# Shaping a minibinder against an RNase H-like domain

The target is a reverse transcriptase RNase H-like domain-containing protein, and the sequence used here may be a single domain of it.

Target sequence: MSSPVLIAPDFEKQFKLAVDASDNGIGAVLLQADEHGVDHPVCYYSKKFDKHQKNYSTIEKETLALILGLQHFDVYLGTTSFPITVYTDHNPLTFLSKMKNKNQRLMRWSLFLQSYNVDIKHIKGEDNVVPDSLSRI

Its binding site is mostly helical, a hydrophobic patch bordered by polar and charged side chains. The binder is a 63-residue minibinder.

Starting design: MPISEEELEELLSEAKKMSKKEKKFVARKYERKLYFYLIVTDADDELTKVVQRMVERLREELK

The predicted pose of the binder on its target:
């Protein structure tokens, strides 16, 4: 059971990132586990899509949520030696690996993502409540 | 643009005094900023090539 109270970041521990997209924007929450393994929020982020991004496919919007979340939280994530556990209901890395040779936009997205060590963990959309809510603001 | 070509030349000149750790951190920092710029501008192929050359230069010079 995660607490709504923000915790201070501990740069000696792994960070986790939960992301989601709606038709209108993305939401992200940076997390760390406590000594009992329970995840707590470090920081929230949301951003509305521009008019071009609103027309992206669902999987492109989900992939953009990961990209925007990583960039926003780069002050935490850019120096970590740990893999970043990413909770999402789609796997953007599988999508990009299949599509980057067919689409120049997706090739550029993959260039950005390759600089992060992410470990994707699937989570049902119904369980990804906080980023989903943030994506709709 | 996160860094102009002129600013890149200044950075690389100043980097001669940096430690290996500092060089690696700076190179990764600008690589991420440059590739992110391609995403937020929905860059065309020409801008992509310019950025890729800058990133290659950062990687080589800040080894």
């Amino acid at each position: 059971m995660s607490s709504p109270v923000l915790i201070a970041p501990d740069f000696e521990k792994q960070f986790k990132l939960a992301v989601d997209a709606s038709d209108n924007g993305i939401g992200a929450v940076l997390l760390q586990a406590d000594e009992h393994g329970v995840d707590h929020p470090v920081c929230y982020y949301s951003k509305k899509f521009d008019k071009h991004q609103k027309n992206y496919s669902t999987i492109e919007k989900e992939t953009l949520a990961l990209i925007l979340g990583l960039q926003h939280f780069d002050v935490y994530l850019g120096t970590t030696s740990f893999p970043i556990t990413v909770y999402t209901d789609h796997n953007p890395l599988t999508f990009l690996s299949k599509m980057k040779n067919k689409n120049q936009r997706l090739m550029r997205w993959s260039l950005f993502l390759q600089s992060y060590n992410v470990d994707i963990k699937h989570i049902k959309g119904e369980d990804n409540v906080v980023p989903d809510s943030l994506s709709r603001i | 643009m996160p860094i102009s070509e002129e600013e890149l030349e200044e950075l690389l000149s100043e980097a001669k005094k940096m430690s290996k750790k500092e060089k690696k951190f700076v190179a990764r920092k600008y690589e991420r900023k440059l590739y992110f710029y391609l995403i937020v501008t929905d860059a065309d192929d020409e801008l992509t090539k310019v950025v890729q050359r800058m990133v290659e230069r950062l990687r080589e010079e800040l080894k």

At the outset, the binder's second helix lays Tyr35, Phe36 and Ile39 across the patch, which comprises target Ile67, Leu68, Trp109, Leu111 and Phe112. At one edge, binder Arg32 forms a salt bridge with target Asp74. At another, binder Leu38 rests against target Arg108.

All structures and binding effects described here are computed predictions, not laboratory measurements. Each variant mutates the working design, meaning the best binder so far, and is compared with it.

## The hydrophobic patch

Phe36Ser + Ile39Glu has far lower predicted affinity and is dropped. Binder Phe36 covers target Ile67, Leu68, Gln71 and Phe112, while binder Ile39 meets target Ile67, Trp109 and Phe112. The variant cannot be placed reliably on the target. A small polar side chain and a negative charge probably suit this greasy surface poorly, though their effects cannot be separated.

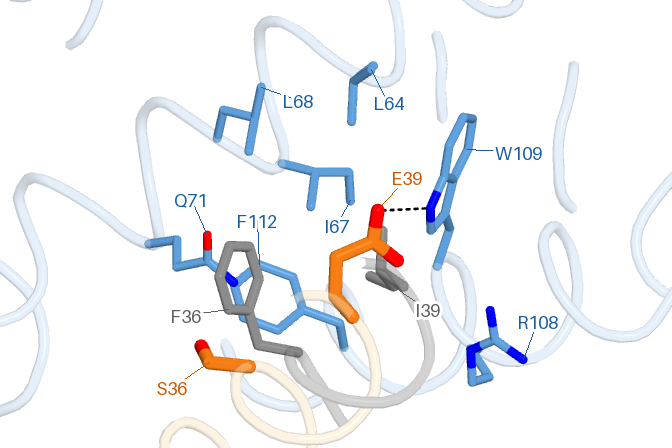
Phe36Ser + Ile39Glu near target Ile67, Trp109 and Phe112, with old side chains in gray, new ones in orange and target residues in blue. Here and below, any dashes link polar atoms that lie close in one sampled model; the text counts only contacts that most of the models share.

Tyr35Met + Phe36Tyr + Leu38Tyr + Ile39Met scores far below the starting design, which stays. The original residues cover the patch and target Arg108, and their replacements give no dependable binding geometry. Because the new side chains are still largely hydrophobic, shape seems to matter as well as greasiness.

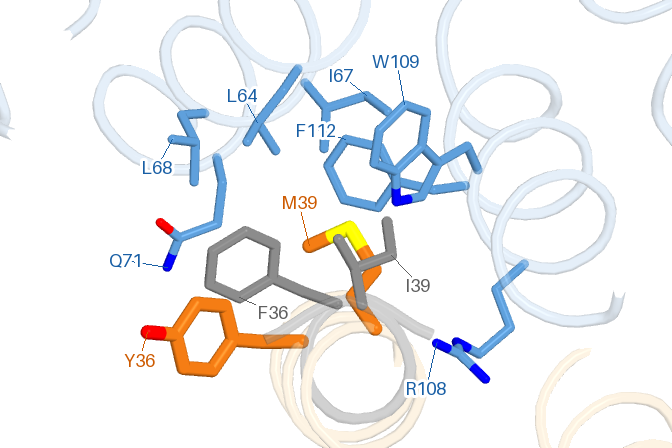
Phe36Tyr and Ile39Met beside target Ile67, Leu68, Trp109 and Phe112.

Phe36Trp improves predicted binding and becomes the working design. The larger ring keeps target Gln71 and Phe112 but gives up Ile67 and Leu68. Nearby, binder Glu31 now meets target Ser115, and binder Leu38 and Ile39 gain contacts with target Arg108, while salt bridges from binder Asp42 to target Arg105 and binder Asp45 to target Arg108 disappear. The benefit may come from this resettling of the helix.

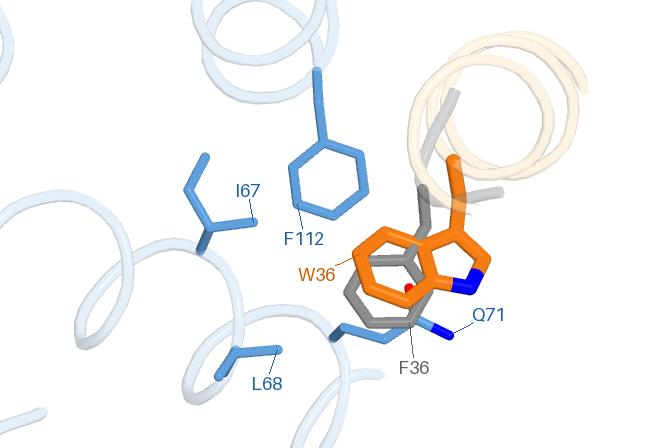
Phe36Trp with target Ile67, Leu68, Gln71 and Phe112.

## Around target Arg108, and the binder's loops

With Leu38Asn, predicted binding is sharply reduced, so leucine stays. Binder Leu38 lies against target Arg108 and hydrogen-bonds to it through the backbone, whereas the variant has no trustworthy placement. Asparagine offers the same backbone, so the likely loss is leucine's nonpolar contact with the long arginine side chain.

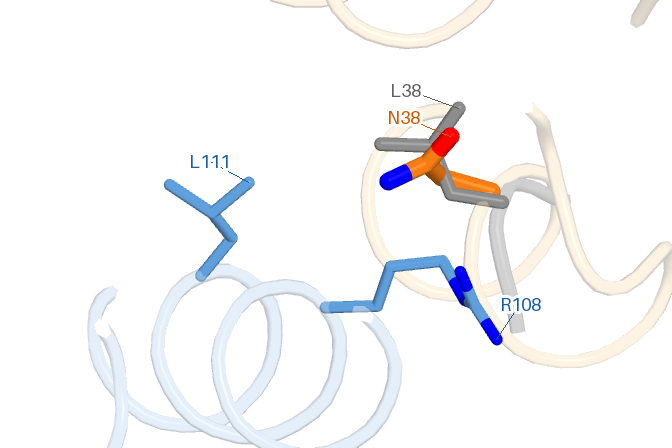
Leu38Asn overlaid on the earlier design's pose, near target Arg108 and Leu111.

Val26Ile + Asp42Glu is predicted to be helpful, and both mutations are carried forward. Binder position 26 has no lasting contact with the target before or after. In the working design, binder Asp42 pairs with target Arg108, which the new glutamate only grazes. These contacts do not explain the gain.

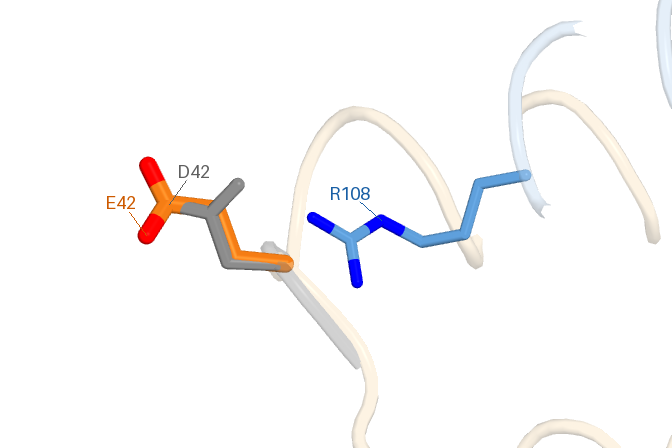
Asp42Glu next to target Arg108.

Met18Lys leaves predicted binding essentially unchanged and is not kept. Neither side chain engages the target from this binder loop.

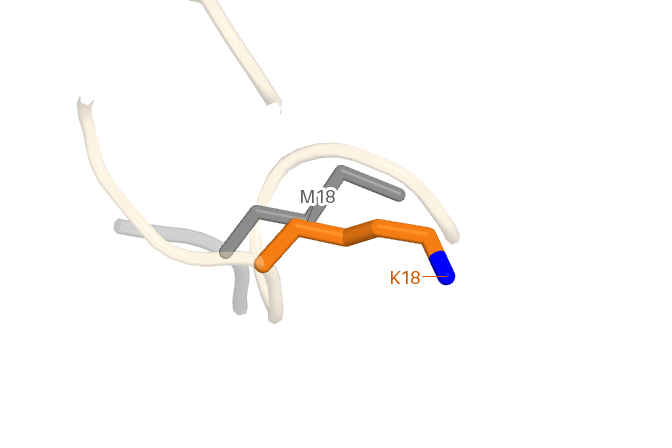
Met18Lys, with no target residue near enough to show.

## The polar rim and its surroundings

Predicted affinity is much lower for Arg32Gln + Tyr35Leu + Leu38Glu + Asp44His, which is set aside. The variant lacks a reliable pose, so only the old contacts offer clues. It removes the charge that pairs with target Asp74, the ring over target Leu111 and Phe112, and the leucine beside target Arg108. Any of these could matter, while binder Asp44 only brushes target Gln104.

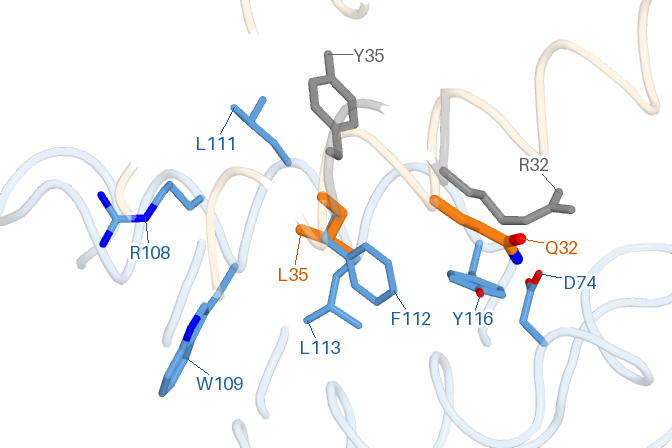
Arg32Gln and Tyr35Leu overlaid on the earlier pose, with target Asp74, Leu111 and Phe112.

Arg32Ser + Leu38Tyr + Ala43Trp + Thr48Leu is predicted to be very harmful and is discarded. Again the binder's position becomes uncertain. Serine cannot reproduce the salt bridge to target Asp74, and the other mutations all surround target Arg108, to which the backbone of binder Ala43 hydrogen-bonds. Added bulk may crowd that corner.

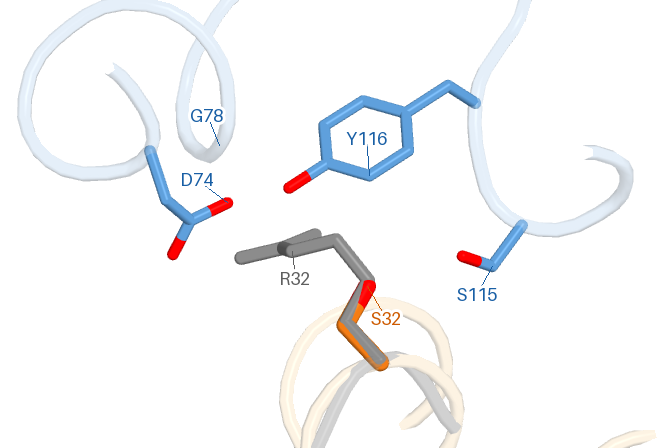
Arg32Ser overlaid on the earlier pose, with target Asp74, Gly78, Ser115 and Tyr116.

Lys17Gly + Phe25Leu + Trp36Phe + Asp44Ser scores below the working design and is not adopted. Binder position 17 stays clear of the target, position 25 still meets target Thr79, and position 44 loses its faint contact with target Gln104. Phenylalanine at 36 regains target Ile67 and Leu68. The decline fits the earlier preference for tryptophan, although glycine could also destabilize the binder's first helix.

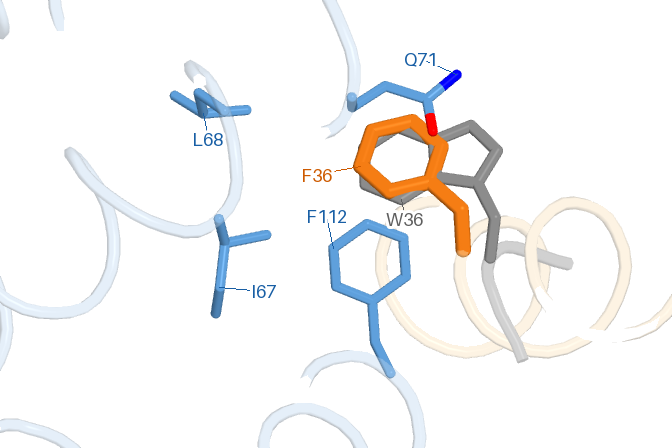
Trp36Phe among target Ile67, Leu68, Gln71 and Phe112.

Glu31Phe + Asp44Thr greatly reduces predicted binding and is rejected. Binder Glu31 sits against target Ser115, which phenylalanine hardly reaches, and threonine at 44 skims target Gln104 just as aspartate does. An aromatic ring may be out of place on this polar rim, but such modest contact changes do not account for so large a drop.

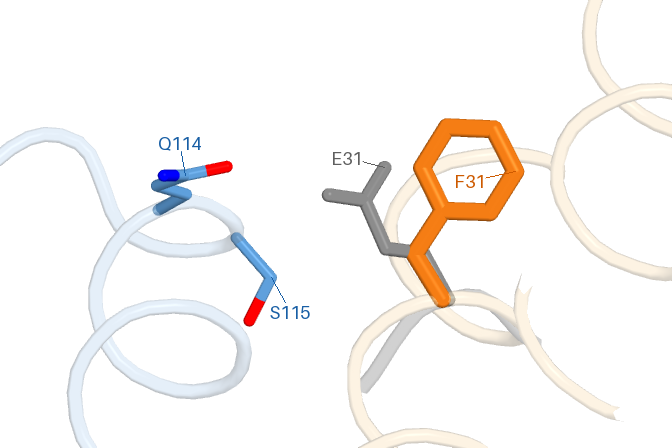
Glu31Phe beside target Gln114 and Ser115.

Glu31Thr + Arg32Tyr is predicted to be harmless but brings no clear gain, so the working design stands. Binder Arg32's salt bridge to target Asp74 and hydrogen bond to the target Gly78 backbone are lost. Tyrosine instead hydrogen-bonds to target Gln71 and leans on Asp74 and Phe112, while contacts with target Ser115 and Thr79 fade. Meanwhile, binder Arg28 takes over the salt bridge, which may compensate.

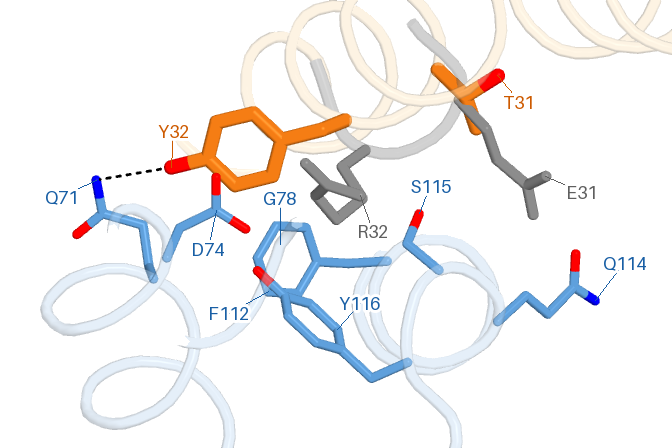
Glu31Thr + Arg32Tyr with target Gln71, Asp74, Phe112 and Ser115.

Lys24Leu scores about level with the working design and is left behind. Although it lies on the binder's second helix, position 24 makes no consistent target contact with either side chain.

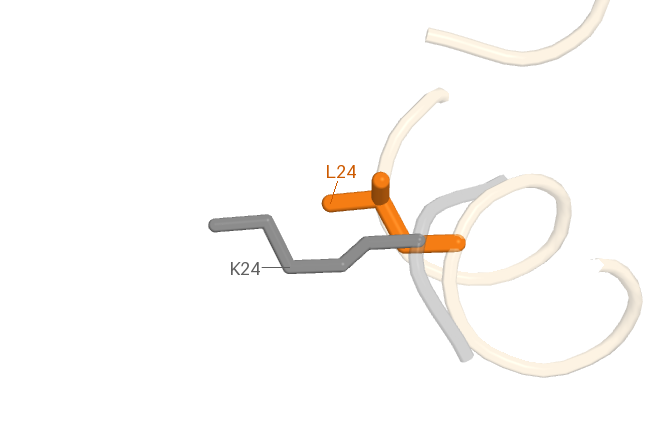
Lys24Leu, with no target residue within drawing range.

## Where the second and third helices meet the target

For Tyr35Trp + Leu38Ile + Asp45Ser + Gln52Phe, predicted affinity is lower, and none of the mutations is kept. Binder positions 35, 38 and 52 retain their partners among target Arg108, Leu111 and Phe112. However, serine loses the hydrogen bond that binder Asp45 makes to target Gln104, and binder Glu31 slips off target Ser115. Either these losses or a poorer fit of the new side chains could be responsible.

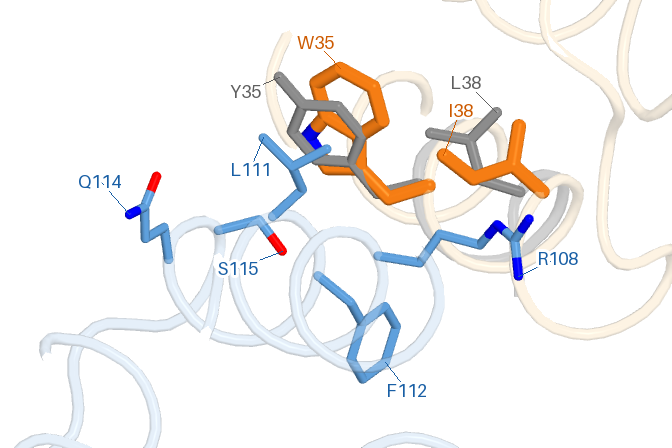
Tyr35Trp and Leu38Ile against target Arg108, Leu111 and Phe112.

Arg32Leu + Ile39Val scores far below the working design and goes no further. Leucine touches target Ser115 and Tyr116 but cannot pair with target Asp74, and no replacement salt bridge appears. The shorter valine keeps target Arg108 and Trp109 but no longer reaches Phe112. Both losses plausibly contribute, despite a new hydrogen bond from binder Glu31 to target Ser115.

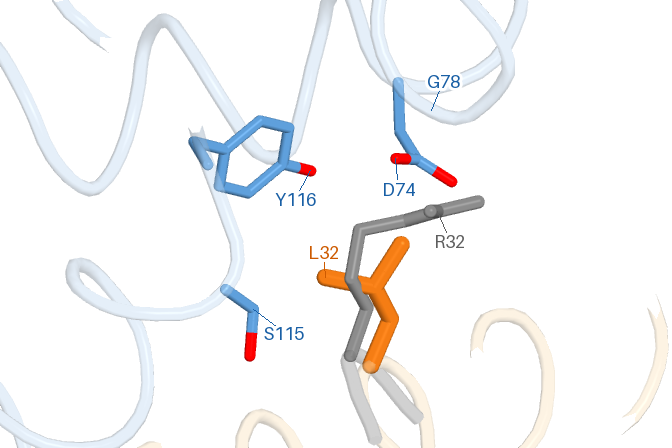
Arg32Leu with target Asp74, Gly78, Ser115 and Tyr116.

With Arg32Asn + Tyr37His + Asp45Glu + Thr48Ile, predicted affinity is higher, and this becomes the working design. Asparagine hydrogen-bonds to target Ser115 and Tyr116, while binder Arg28 pairs with target Asp74 and bonds to the target Ser115 backbone. Isoleucine at 48 settles against target Gln104 and Arg108, where threonine made only glancing contact with the target. Binder Glu45 loses the hydrogen bond to target Gln104, and binder His37 stays off the interface. The new polar network and fuller packing are both plausible causes, but neither is isolated.

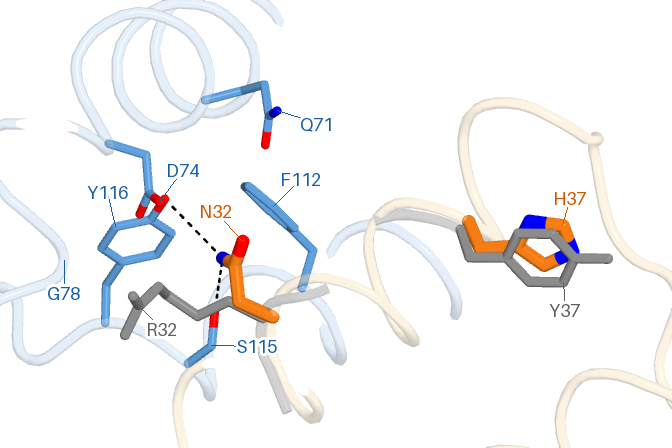
Arg32Asn and Tyr37His, shown with target Asp74, Ser115 and Tyr116.

Arg28Gly + Asn32Arg + Glu45Leu + Arg59Lys leaves predicted binding about the same and is not taken up. Glycine gives up the contacts of binder Arg28, but the restored Arg32 reclaims target Asp74 and Gly78. Leucine at 45 finds target Met107, while lysine at 59 loses arginine's hydrogen bond to target Gln114. Gains and losses appear to cancel.

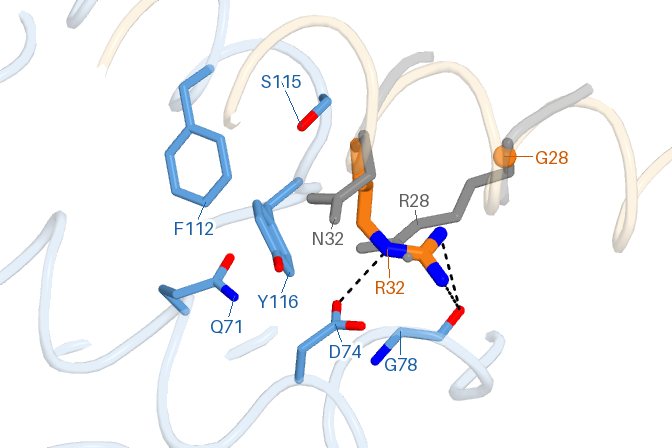
Arg28Gly and Asn32Arg near target Asp74, Gly78, Ser115 and Tyr116.

## The whole interface

The best design overall carries Val26Ile + Arg32Asn + Phe36Trp + Tyr37His + Asp42Glu + Asp45Glu + Thr48Ile. Its predicted affinity is far higher than that of the starting design, and its interface is modelled with confidence.

Final design: MPISEEELEELLSEAKKMSKKEKKFIARKYENKLYWHLIVTEADEELIKVVQRMVERLREELK

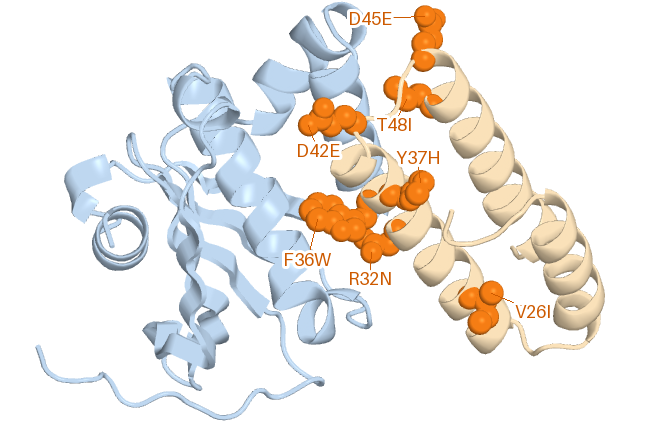
The final complex, with the target in pale blue, the binder in pale orange and side chains that differ from the start as orange spheres.

The predictions favor a binder whose second helix presents a well-fitted hydrophobic face: Tyr35 over target Leu111 and Phe112, Trp36 against target Gln71 and Phe112, Leu38 along target Arg108, and Ile39 reaching target Trp109 and Phe112. Single mutations support tryptophan over phenylalanine at 36 and leucine over asparagine at 38. The other preferences are inferred from combined changes.

At the rim, they favor an arginine paired with target Asp74, supplied from either binder position 28 or 32. When Arg28 fills that role, binder Asn32 can hydrogen-bond to target Ser115 and Tyr116, with binder Glu31 alongside. On the other flank, the binder's small Ala43 and nonpolar Ile48 help surround target Arg108, and its Gln52 and Arg59 reach target Leu111 and Gln114.

The predictions argue against polar or shortened side chains in the hydrophobic face, wholesale reshaping of that face, and leaving target Asp74 without a positive partner. More tentatively, they also disfavor bulky aromatic residues at binder positions 31 and 43.